# Mutating a minibinder against a HEPN domain-containing protein

The target is a HEPN domain-containing protein from the DPANN group.

Target sequence: MKIFEFNNLLNDEEVLQRRLKEYEEKNLFKKQNPERSEIQGHLAKADHNLRFIQDNLKLGYFDWCITGCYYAVYHCALSLLLHKGYSTKMHDATLCLLIKEYYTKGVTKEDLELINNFF

Starting binder: RKRRRERRRRELAIRLKIAEAAKREFEEYDDDEDDDDDYDEALIILLFKTLVFMFRIFMEFAQ

In silico complex, binder last:
Amino acid sequence: MKIFEFNNLLNDEEVLQRRLKEYEEKNLFKKQNPERSEIQGHLAKADHNLRFIQDNLKLGYFDWCITGCYYAVYHCALSLLLHKGYSTKMHDATLCLLIKEYYTKGVTKEDLELINNFF
Amino acid sequence: RKRRRERRRRELAIRLKIAEAAKREFEEYDDDEDDDDDYDEALIILLFKTLVFMFRIFMEFAQ
């Protein structure tokens, strides 16, 4: 998402809540009971990408390491949101929910900026 | 400088081990008789922060 839009979502709770309501109405995320097996599935995919990163690091393919890190980070973010009872279908919904649930509670602006900038 | 790159590679190796340990501990929690949701969340947050740190390092290597 554009950086000015991202900053507005970080700084204005009402903007964030309106955006999340819009996304929910469009079925871009949903609330569900946390399921440990689904969380473990995403963490297994994150682990798979860690192994991909290790192999490509030994070979010097740093661009593949970047791709692997992004997917690992993204699956880990999905695990965090599942732990809070959210399932998402798009990048921007994931970002908004991370802002709502985790900004200043373990996830920084810089973390979210890095994720947003990769897309 | 080459020494800075070697230091960052060492930092990556440490972070890879931390990430693998966090994921393993979450999976070994199948003998958990209750839900320690705060502990599980802390493990996932640790994994997330570790992966983001690695991501920043790799973005530097690619430049």

Nothing here was measured: every structure and every effect on binding is a model's prediction.

## K23E, F55G, F58L

Q: The binder's Lys23 lies against target Leu43 and Asp47, while Phe55 and Phe58 cover a hydrophobic stretch around target Ile66 and Cys69. What do K23E, F55G and F58L do?

A: The mutant is predicted to bind far worse than the starting design, with no reliable pose. Glycine removes a large side chain and favors helices poorly, and glutamate may repel target Asp47.

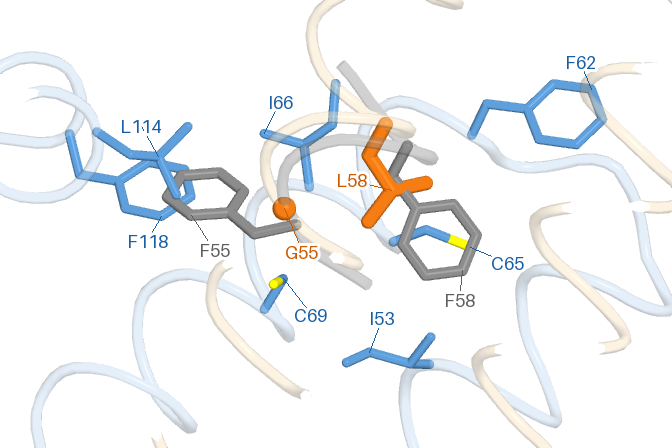
F58L and F55G near target Ile66, Cys69 and Phe118, with old side chains gray, new ones orange and target residues blue. The close-ups each come from a single predicted structure, whose polar contacts are dashed; the description keeps to bonds found in a majority of the models.

## E41Q, L51R, F55M

Q: Binder Glu41 forms a salt bridge with target Lys84, Leu51 sits against target Ala72 and Val73, and Phe55 reaches target Tyr70. How do E41Q, L51R and F55M fare?

A: The set is computed to be highly unfavorable and gives no trustworthy complex. Arginine in a nonpolar site is a likely cause, though glutamine also gives up the salt bridge.

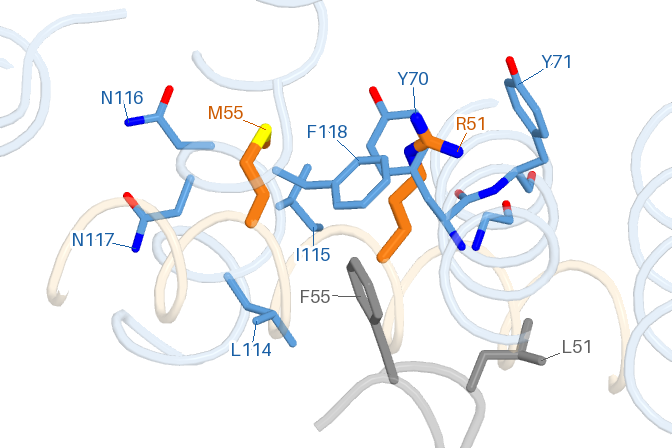
F55M and L51R, overlaid on the earlier pose, with target Tyr70, Leu114 and Phe118.

## D37W, F48V, M59F

Q: The binder's Asp37 touches target His83, Phe48 fills a pocket lined by target Val73, Cys76, Leu80 and Ile115, and Met59 meets target Ile66. What follows from D37W, F48V and M59F?

A: The mutant is predicted to bind worse. Trp37 reaches target Ile39 and His83, and Phe59 keeps target Ile66, but Val48 retains only target Cys76. Valine is probably too short for this pocket.

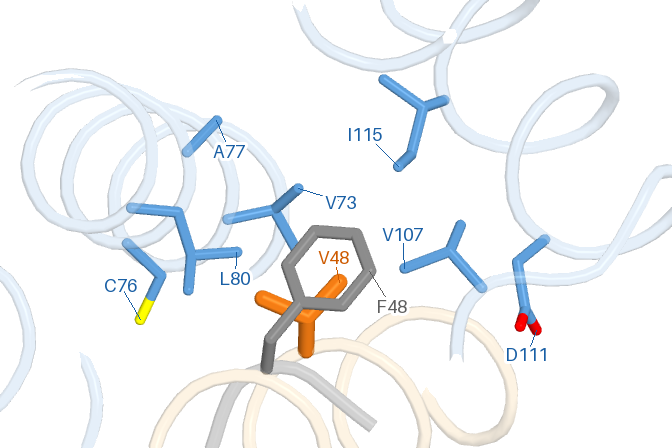
F48V among target Val73, Cys76, Leu80 and Ile115.

## L16E, Y29H

Q: In the binder's first helix, Leu16 rests on target Gln54, and Tyr29 has no lasting contact. What is the effect of L16E and Y29H?

A: The pair is computed to be unfavorable. Neither new residue engages the target, and binder Ala19, Glu20 and Phe26 lose contacts with target Leu50, Gln54 and Arg36, respectively. The helix may have shifted.

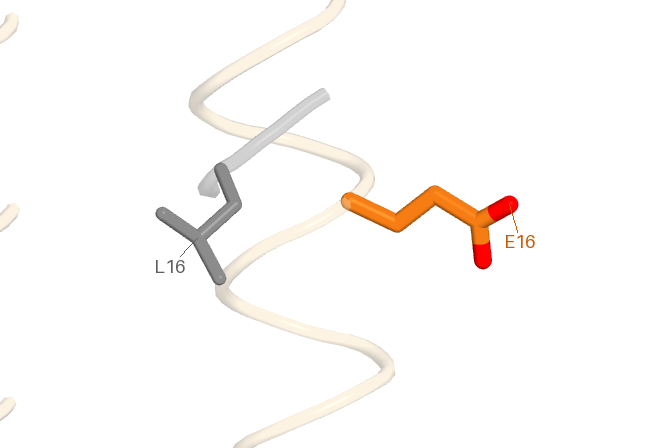
L16E, with the old binder overlaid on the mutant's pose and no target residue close enough to draw.

## F26Y, L47Y, A62L

Q: Binder Phe26 touches target Arg36, Ile39 and Leu43, binder Leu47 touches target Cys76, and binder Ala62 grazes target Ile66. What happens with F26Y, L47Y and A62L?

A: Predicted binding is about the same, so the running best stays. Tyr47 adds packing and a hydrogen bond to target Asp47, and Leu62 settles on target Ile66, but Tyr26 keeps only target Leu43. Gains and losses may cancel.

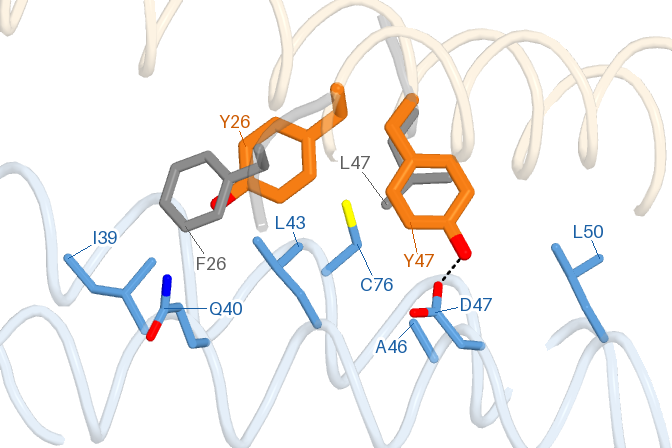
L47Y and F26Y near target Leu43, Asp47 and Leu50.

## F55L, F58S

Q: The binder's Phe55 spans target Ile66, Cys69, Tyr70, Leu114 and Phe118, and Phe58 reaches target Ile53, Leu57 and Phe62, among others. How do F55L and F58S compare?

A: The pair is computed to be roughly neutral and is not kept. Leu55 preserves all its predecessor's partners, while Ser58 holds only target Cys65 and Ile66. The contacts do not explain why losing that ring costs so little.

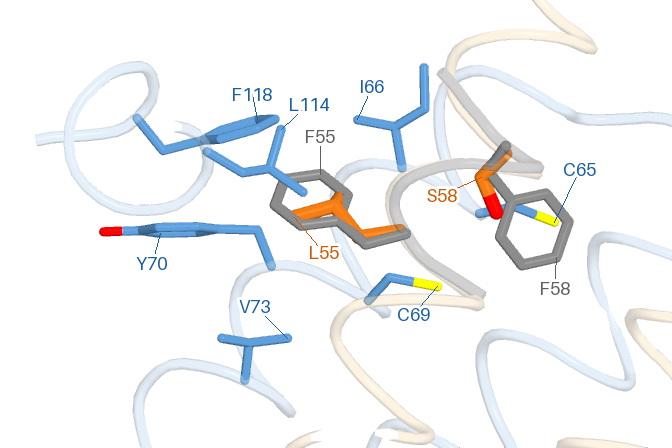
F55L and F58S with target Cys65, Ile66, Tyr70 and Leu114.

## F26D, F48G, L51A

Q: Binder Phe26 lies on target Ile39 and Leu43, and Phe48 and Leu51 share target Val73 and Cys76. What comes of F26D, F48G and L51A?

A: The mutant is predicted to bind much worse, and its placement is uncertain. Each mutation removes hydrophobic bulk, probably leaving too little to fill the site.

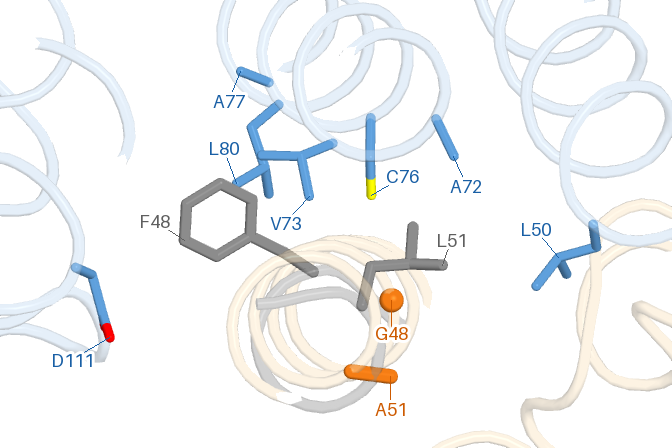
F48G and L51A, overlaid on the earlier pose, near target Ala72, Val73 and Cys76.

## L16E, F48Y, F61P

Q: The binder's Leu16 touches target Gln54, Phe48 occupies the pocket by target Val73 and Leu80, and Phe61 meets target Phe62. What do L16E, F48Y and F61P do?

A: They are computed to be strongly unfavorable, with no dependable pose. Tyrosine may bury an unpaired hydroxyl, proline disrupts helices, and L16E has already appeared in a weaker design, so the cause is unresolved.

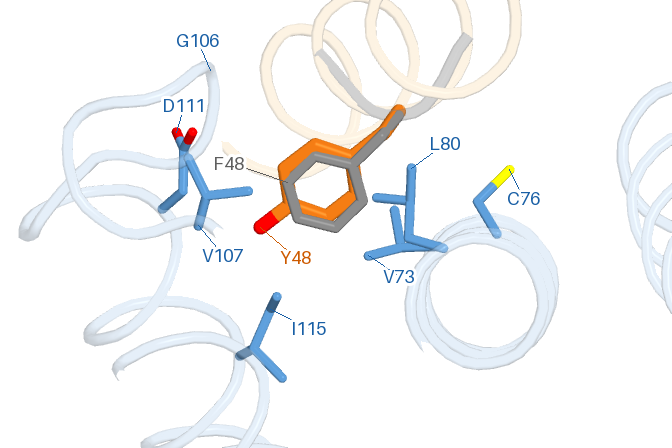
F48Y with target Val73, Leu80, Val107 and Ile115.

## I45H, L51N, F55L

Q: Binder Ile45 leans on target Tyr102, Leu51 on target Ala72 and Val73, and Phe55 on target Tyr70 and Leu114. How does a mutant with I45H, L51N and F55L fare?

A: It is predicted to bind far worse, and no convincing complex emerges. F55L was tolerated alongside F58S, so suspicion falls on the polar replacements at binder positions 45 and 51.

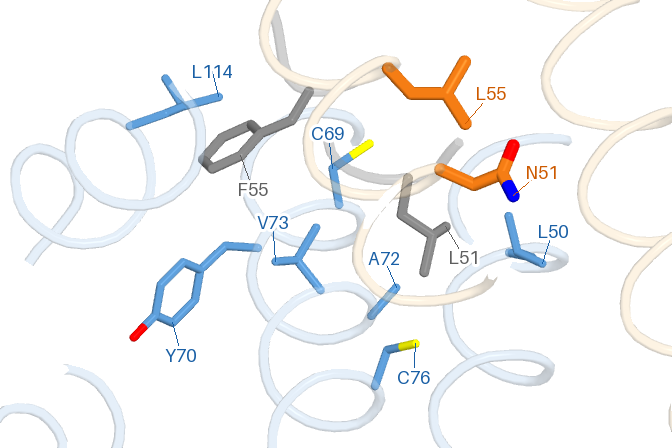
F55L and L51N, overlaid on the earlier pose, near target Cys69, Ala72 and Val73.

## E20A, Y29K

Q: The binder's Glu20 hydrogen-bonds to target Gln54, and Tyr29 has no steady partner. What is the effect of E20A and Y29K?

A: Computed binding is essentially unchanged, and the starting design remains the running best. Ala20 loses the bond and Lys29 only brushes target Arg36. The bond seems to contribute little, perhaps because water can replace it.

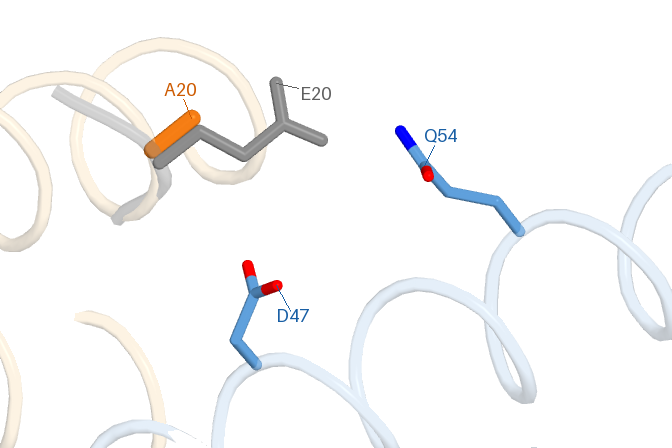
E20A with target Asp47 and Gln54.

## K49R, F55W

Q: Binder Lys49 forms a salt bridge with target Asp111, and Phe55 lies among target Ile66, Cys69, Tyr70, Leu114 and Phe118. What follows from K49R and F55W?

A: The mutant is predicted to bind better and becomes the running best. Arg49 keeps the salt bridge and adds a hydrogen bond to the backbone of target Gly106. Trp55 keeps the old partners and adds target Val73 and Ile115. The broader ring plausibly fills the site more fully, but either mutation could supply the gain.

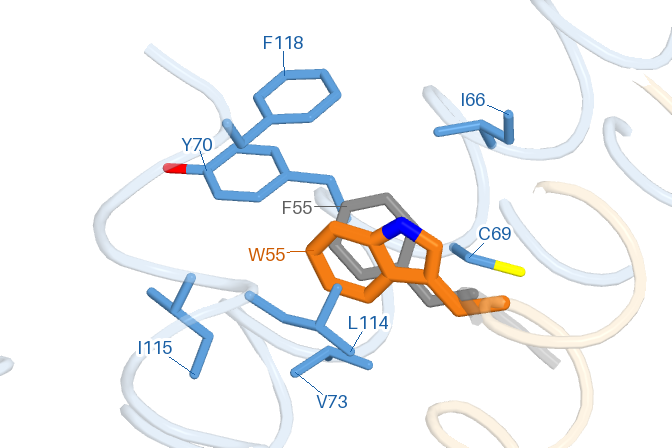
F55W among target Tyr70, Val73, Leu114, Ile115 and Phe118.

## R5E, L51I, M59I

Q: In the running best, Arg5 grazes target Phe62, Leu51 now packs only on target Ala72, and Met59 touches target Ile66 and Leu114. What happens with R5E, L51I and M59I?

A: The set is computed to be favorable, and all three mutations carry forward. Ile51 contacts target Leu50, Cys69, Ala72 and Val73, whereas Glu5 has no stable contact and Ile59 keeps only target Ile66. A closer fit of branched isoleucine at position 51 is the likeliest explanation, though it is not tested alone.

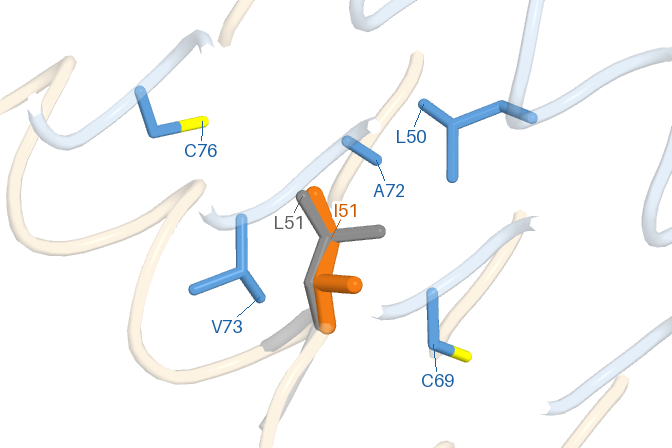
L51I with target Leu50, Cys69, Ala72 and Val73.

## F26Y, I45V, I51Q

Q: Binder Phe26 covers target Arg36, Ile39, Gln40 and Leu43, Ile45 touches target Leu80 and Tyr102, and Ile51 nestles by target Ala72. How do F26Y, I45V and I51Q compare?

A: The mutant is predicted to bind far worse than the running best and has no reliable pose. As with arginine and asparagine, a polar side chain at binder position 51 probably loses its water without finding a partner. The other mutations may contribute.

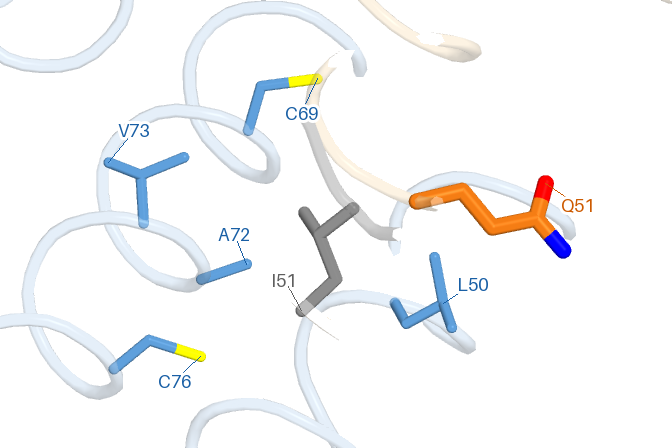
I51Q among target Leu50, Cys69, Ala72 and Val73.

## E41M, I45L, F48Y

Q: The binder's Glu41 bonds with target Lys84 and Tyr102, Ile45 rests on target Leu80 and Tyr102, and Phe48 reaches target Val107 and Ile115. What do E41M, I45L and F48Y do?

A: They are computed to be very unfavorable, leaving the pose in doubt. Methionine cannot replace glutamate's polar bonds, and tyrosine again brings a hydroxyl to a largely nonpolar pocket. Either could be responsible, as could the reshaped side chain at position 45.

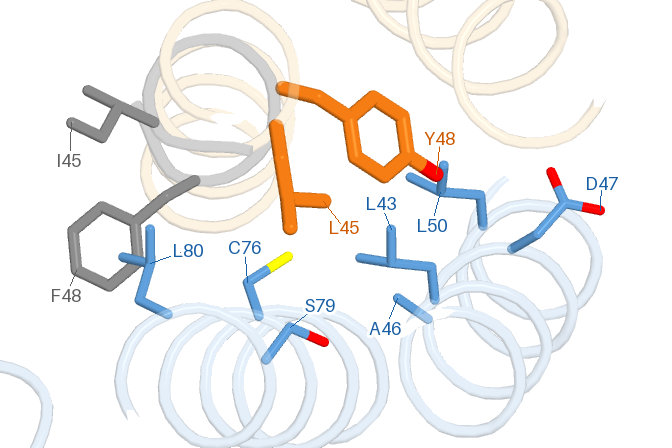
F48Y and I45L, overlaid on the earlier pose, with target Leu43, Cys76 and Leu80.

## F26Y, R56K

Q: Binder Phe26 contacts target Arg36, Ile39, Gln40 and Leu43, while Arg56 touches target Leu114 and hydrogen-bonds to the backbone of target Glu110. What comes of F26Y and R56K?

A: The mutant is predicted to bind worse. Tyr26 loses target Ile39 and Gln40, and Lys56 trades the backbone bond for a salt bridge with target Glu110. Either could matter, although F26Y did appear in a neutral mutant earlier.

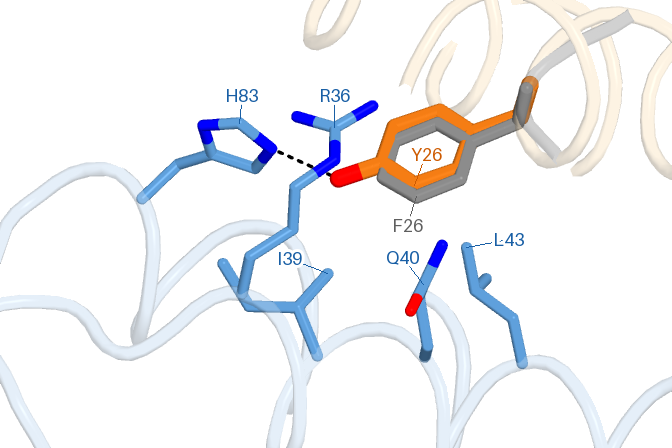
F26Y near target Arg36, Ile39, Gln40 and Leu43.

## L16M, I45V, M54F

Q: The binder's Leu16 meets target Gln54, Ile45 meets target Leu80 and Tyr102, and Met54 skims target Leu50 and Cys69. What is the effect of L16M, I45V and M54F?

A: The combination is computed to be highly unfavorable. Met16 moves to target Ile53, Val45 swaps target Tyr102 for Gly106, and Phe54 only skims target Cys69. Binder Phe26 also lets go of target Arg36. These modest shifts do not fully explain so large a drop.

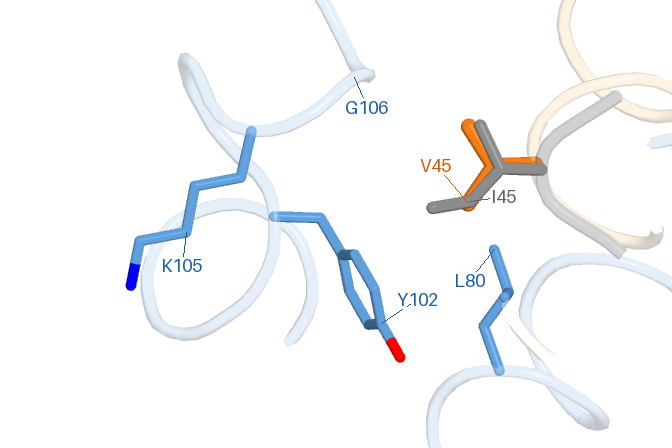
I45V with target Leu80, Tyr102 and Gly106.

## D30F, I44M, F61L

Q: Binder Asp30 makes a salt bridge with target Arg36 and a hydrogen bond to Gln40. Binder Ile44 touches target Leu43, Cys76, Ser79 and Leu80, and Phe61 touches target Phe62. How do D30F, I44M and F61L fare?

A: The mutant is predicted to bind better and takes over as the running best. Phe30 packs against target Arg36, Ile39 and Gln40 and bonds to Arg36 through its backbone, partly replacing binder Phe26. Met44 exchanges target Cys76 for His83, and Leu61 keeps target Phe62. Broader packing may outweigh the lost salt bridge, but no mutation earns the credit alone.

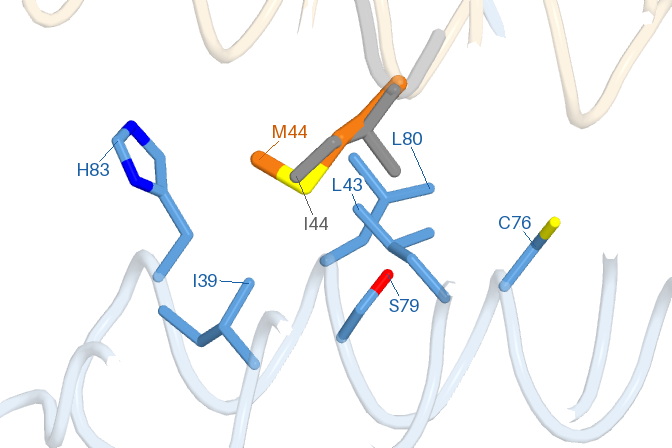
I44M with target Leu43, Ser79, Leu80 and His83.

## F48L, V52I, M54L

Q: The binder's Phe48 extends from target Val73 to Ala77, Val107 and Ile115, Val52 touches target Val73 and Asp111, and Met54 grazes target Leu50 and Cys69. What follows from F48L, V52I and M54L?

A: This mutant is predicted to bind much worse. Leu48 no longer reaches target Ala77, Val107 or Ile115. Ile52 trades target Val73 for Ile115, and Leu54 stays marginal. As with valine, the pocket at binder position 48 is probably underfilled.

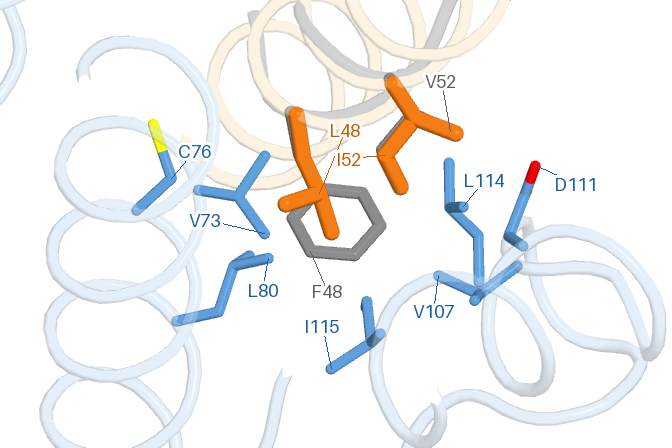
F48L and V52I near target Val73, Leu80, Val107 and Ile115.

## M44Y, R49H, F58H

Q: Binder Met44 lies by target Leu80 and His83, Arg49 bonds with target Gly106 and Asp111, and Phe58 rests among target Ile53, Leu57 and Phe62. What do M44Y, R49H and F58H do?

A: They are computed to be strongly unfavorable, and the binder adopts a different pose. Tyr44 has no steady contact, His49 keeps a hydrogen bond to target Asp111 but no salt bridge, and His58 moves to target Leu43 and Asp47. Tyrosine's bulk or the lost charge may destabilize the original arrangement.

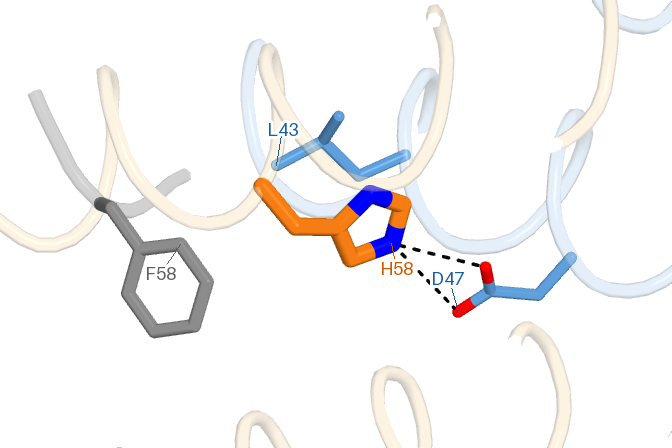
F58H with target Leu43 and Asp47, the old binder overlaid on the mutant's pose.

## The final design

The best design carries R5E, D30F, I44M, K49R, L51I, F55W, M59I and F61L. It is predicted to bind far better than the start, with a confidently modelled interface.

Final binder: RKRREERRRRELAIRLKIAEAAKREFEEYFDDEDDDDDYDEALMILLFRTIVFMWRIFIELAQ

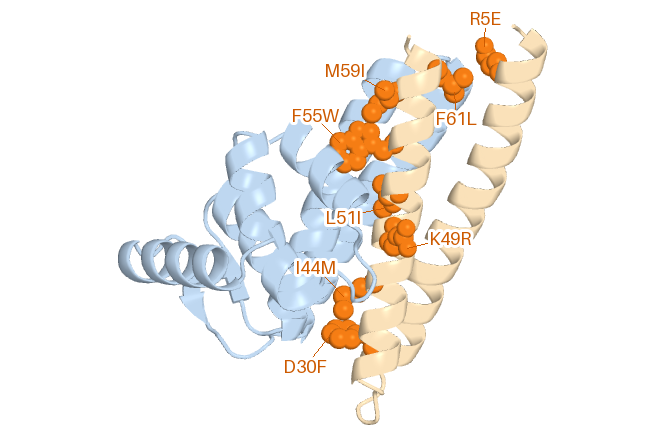
The final complex, with the target pale blue, the binder pale orange and mutated side chains as orange spheres.

## What this target wants

The predictions favor a hydrophobic face on the binder's second helix, centered on positions 48, 51 and 55, though no mutation is tested alone. Phenylalanine suits position 48, between target Val73, Leu80 and Ile115; every mutant with a smaller residue or tyrosine there is predicted to bind worse. Position 51 favors isoleucine or leucine against target Ala72 and Val73. Position 55 favors tryptophan by target Tyr70 and Phe118, with leucine tolerated in one setting.

Around this core, the predictions favor Glu41 paired with target Lys84, Arg49 paired with target Asp111, and nonpolar Met44 and Ile45 by target Leu80. On the binder's first helix, Phe26 and Phe30 cover the patch around target Ile39. Binder positions 20 and 58 appear more forgiving. The changes to avoid are those that shrink the core to glycine or alanine, put polar groups into it, or remove the flanking salt bridges to target Lys84 and Asp111.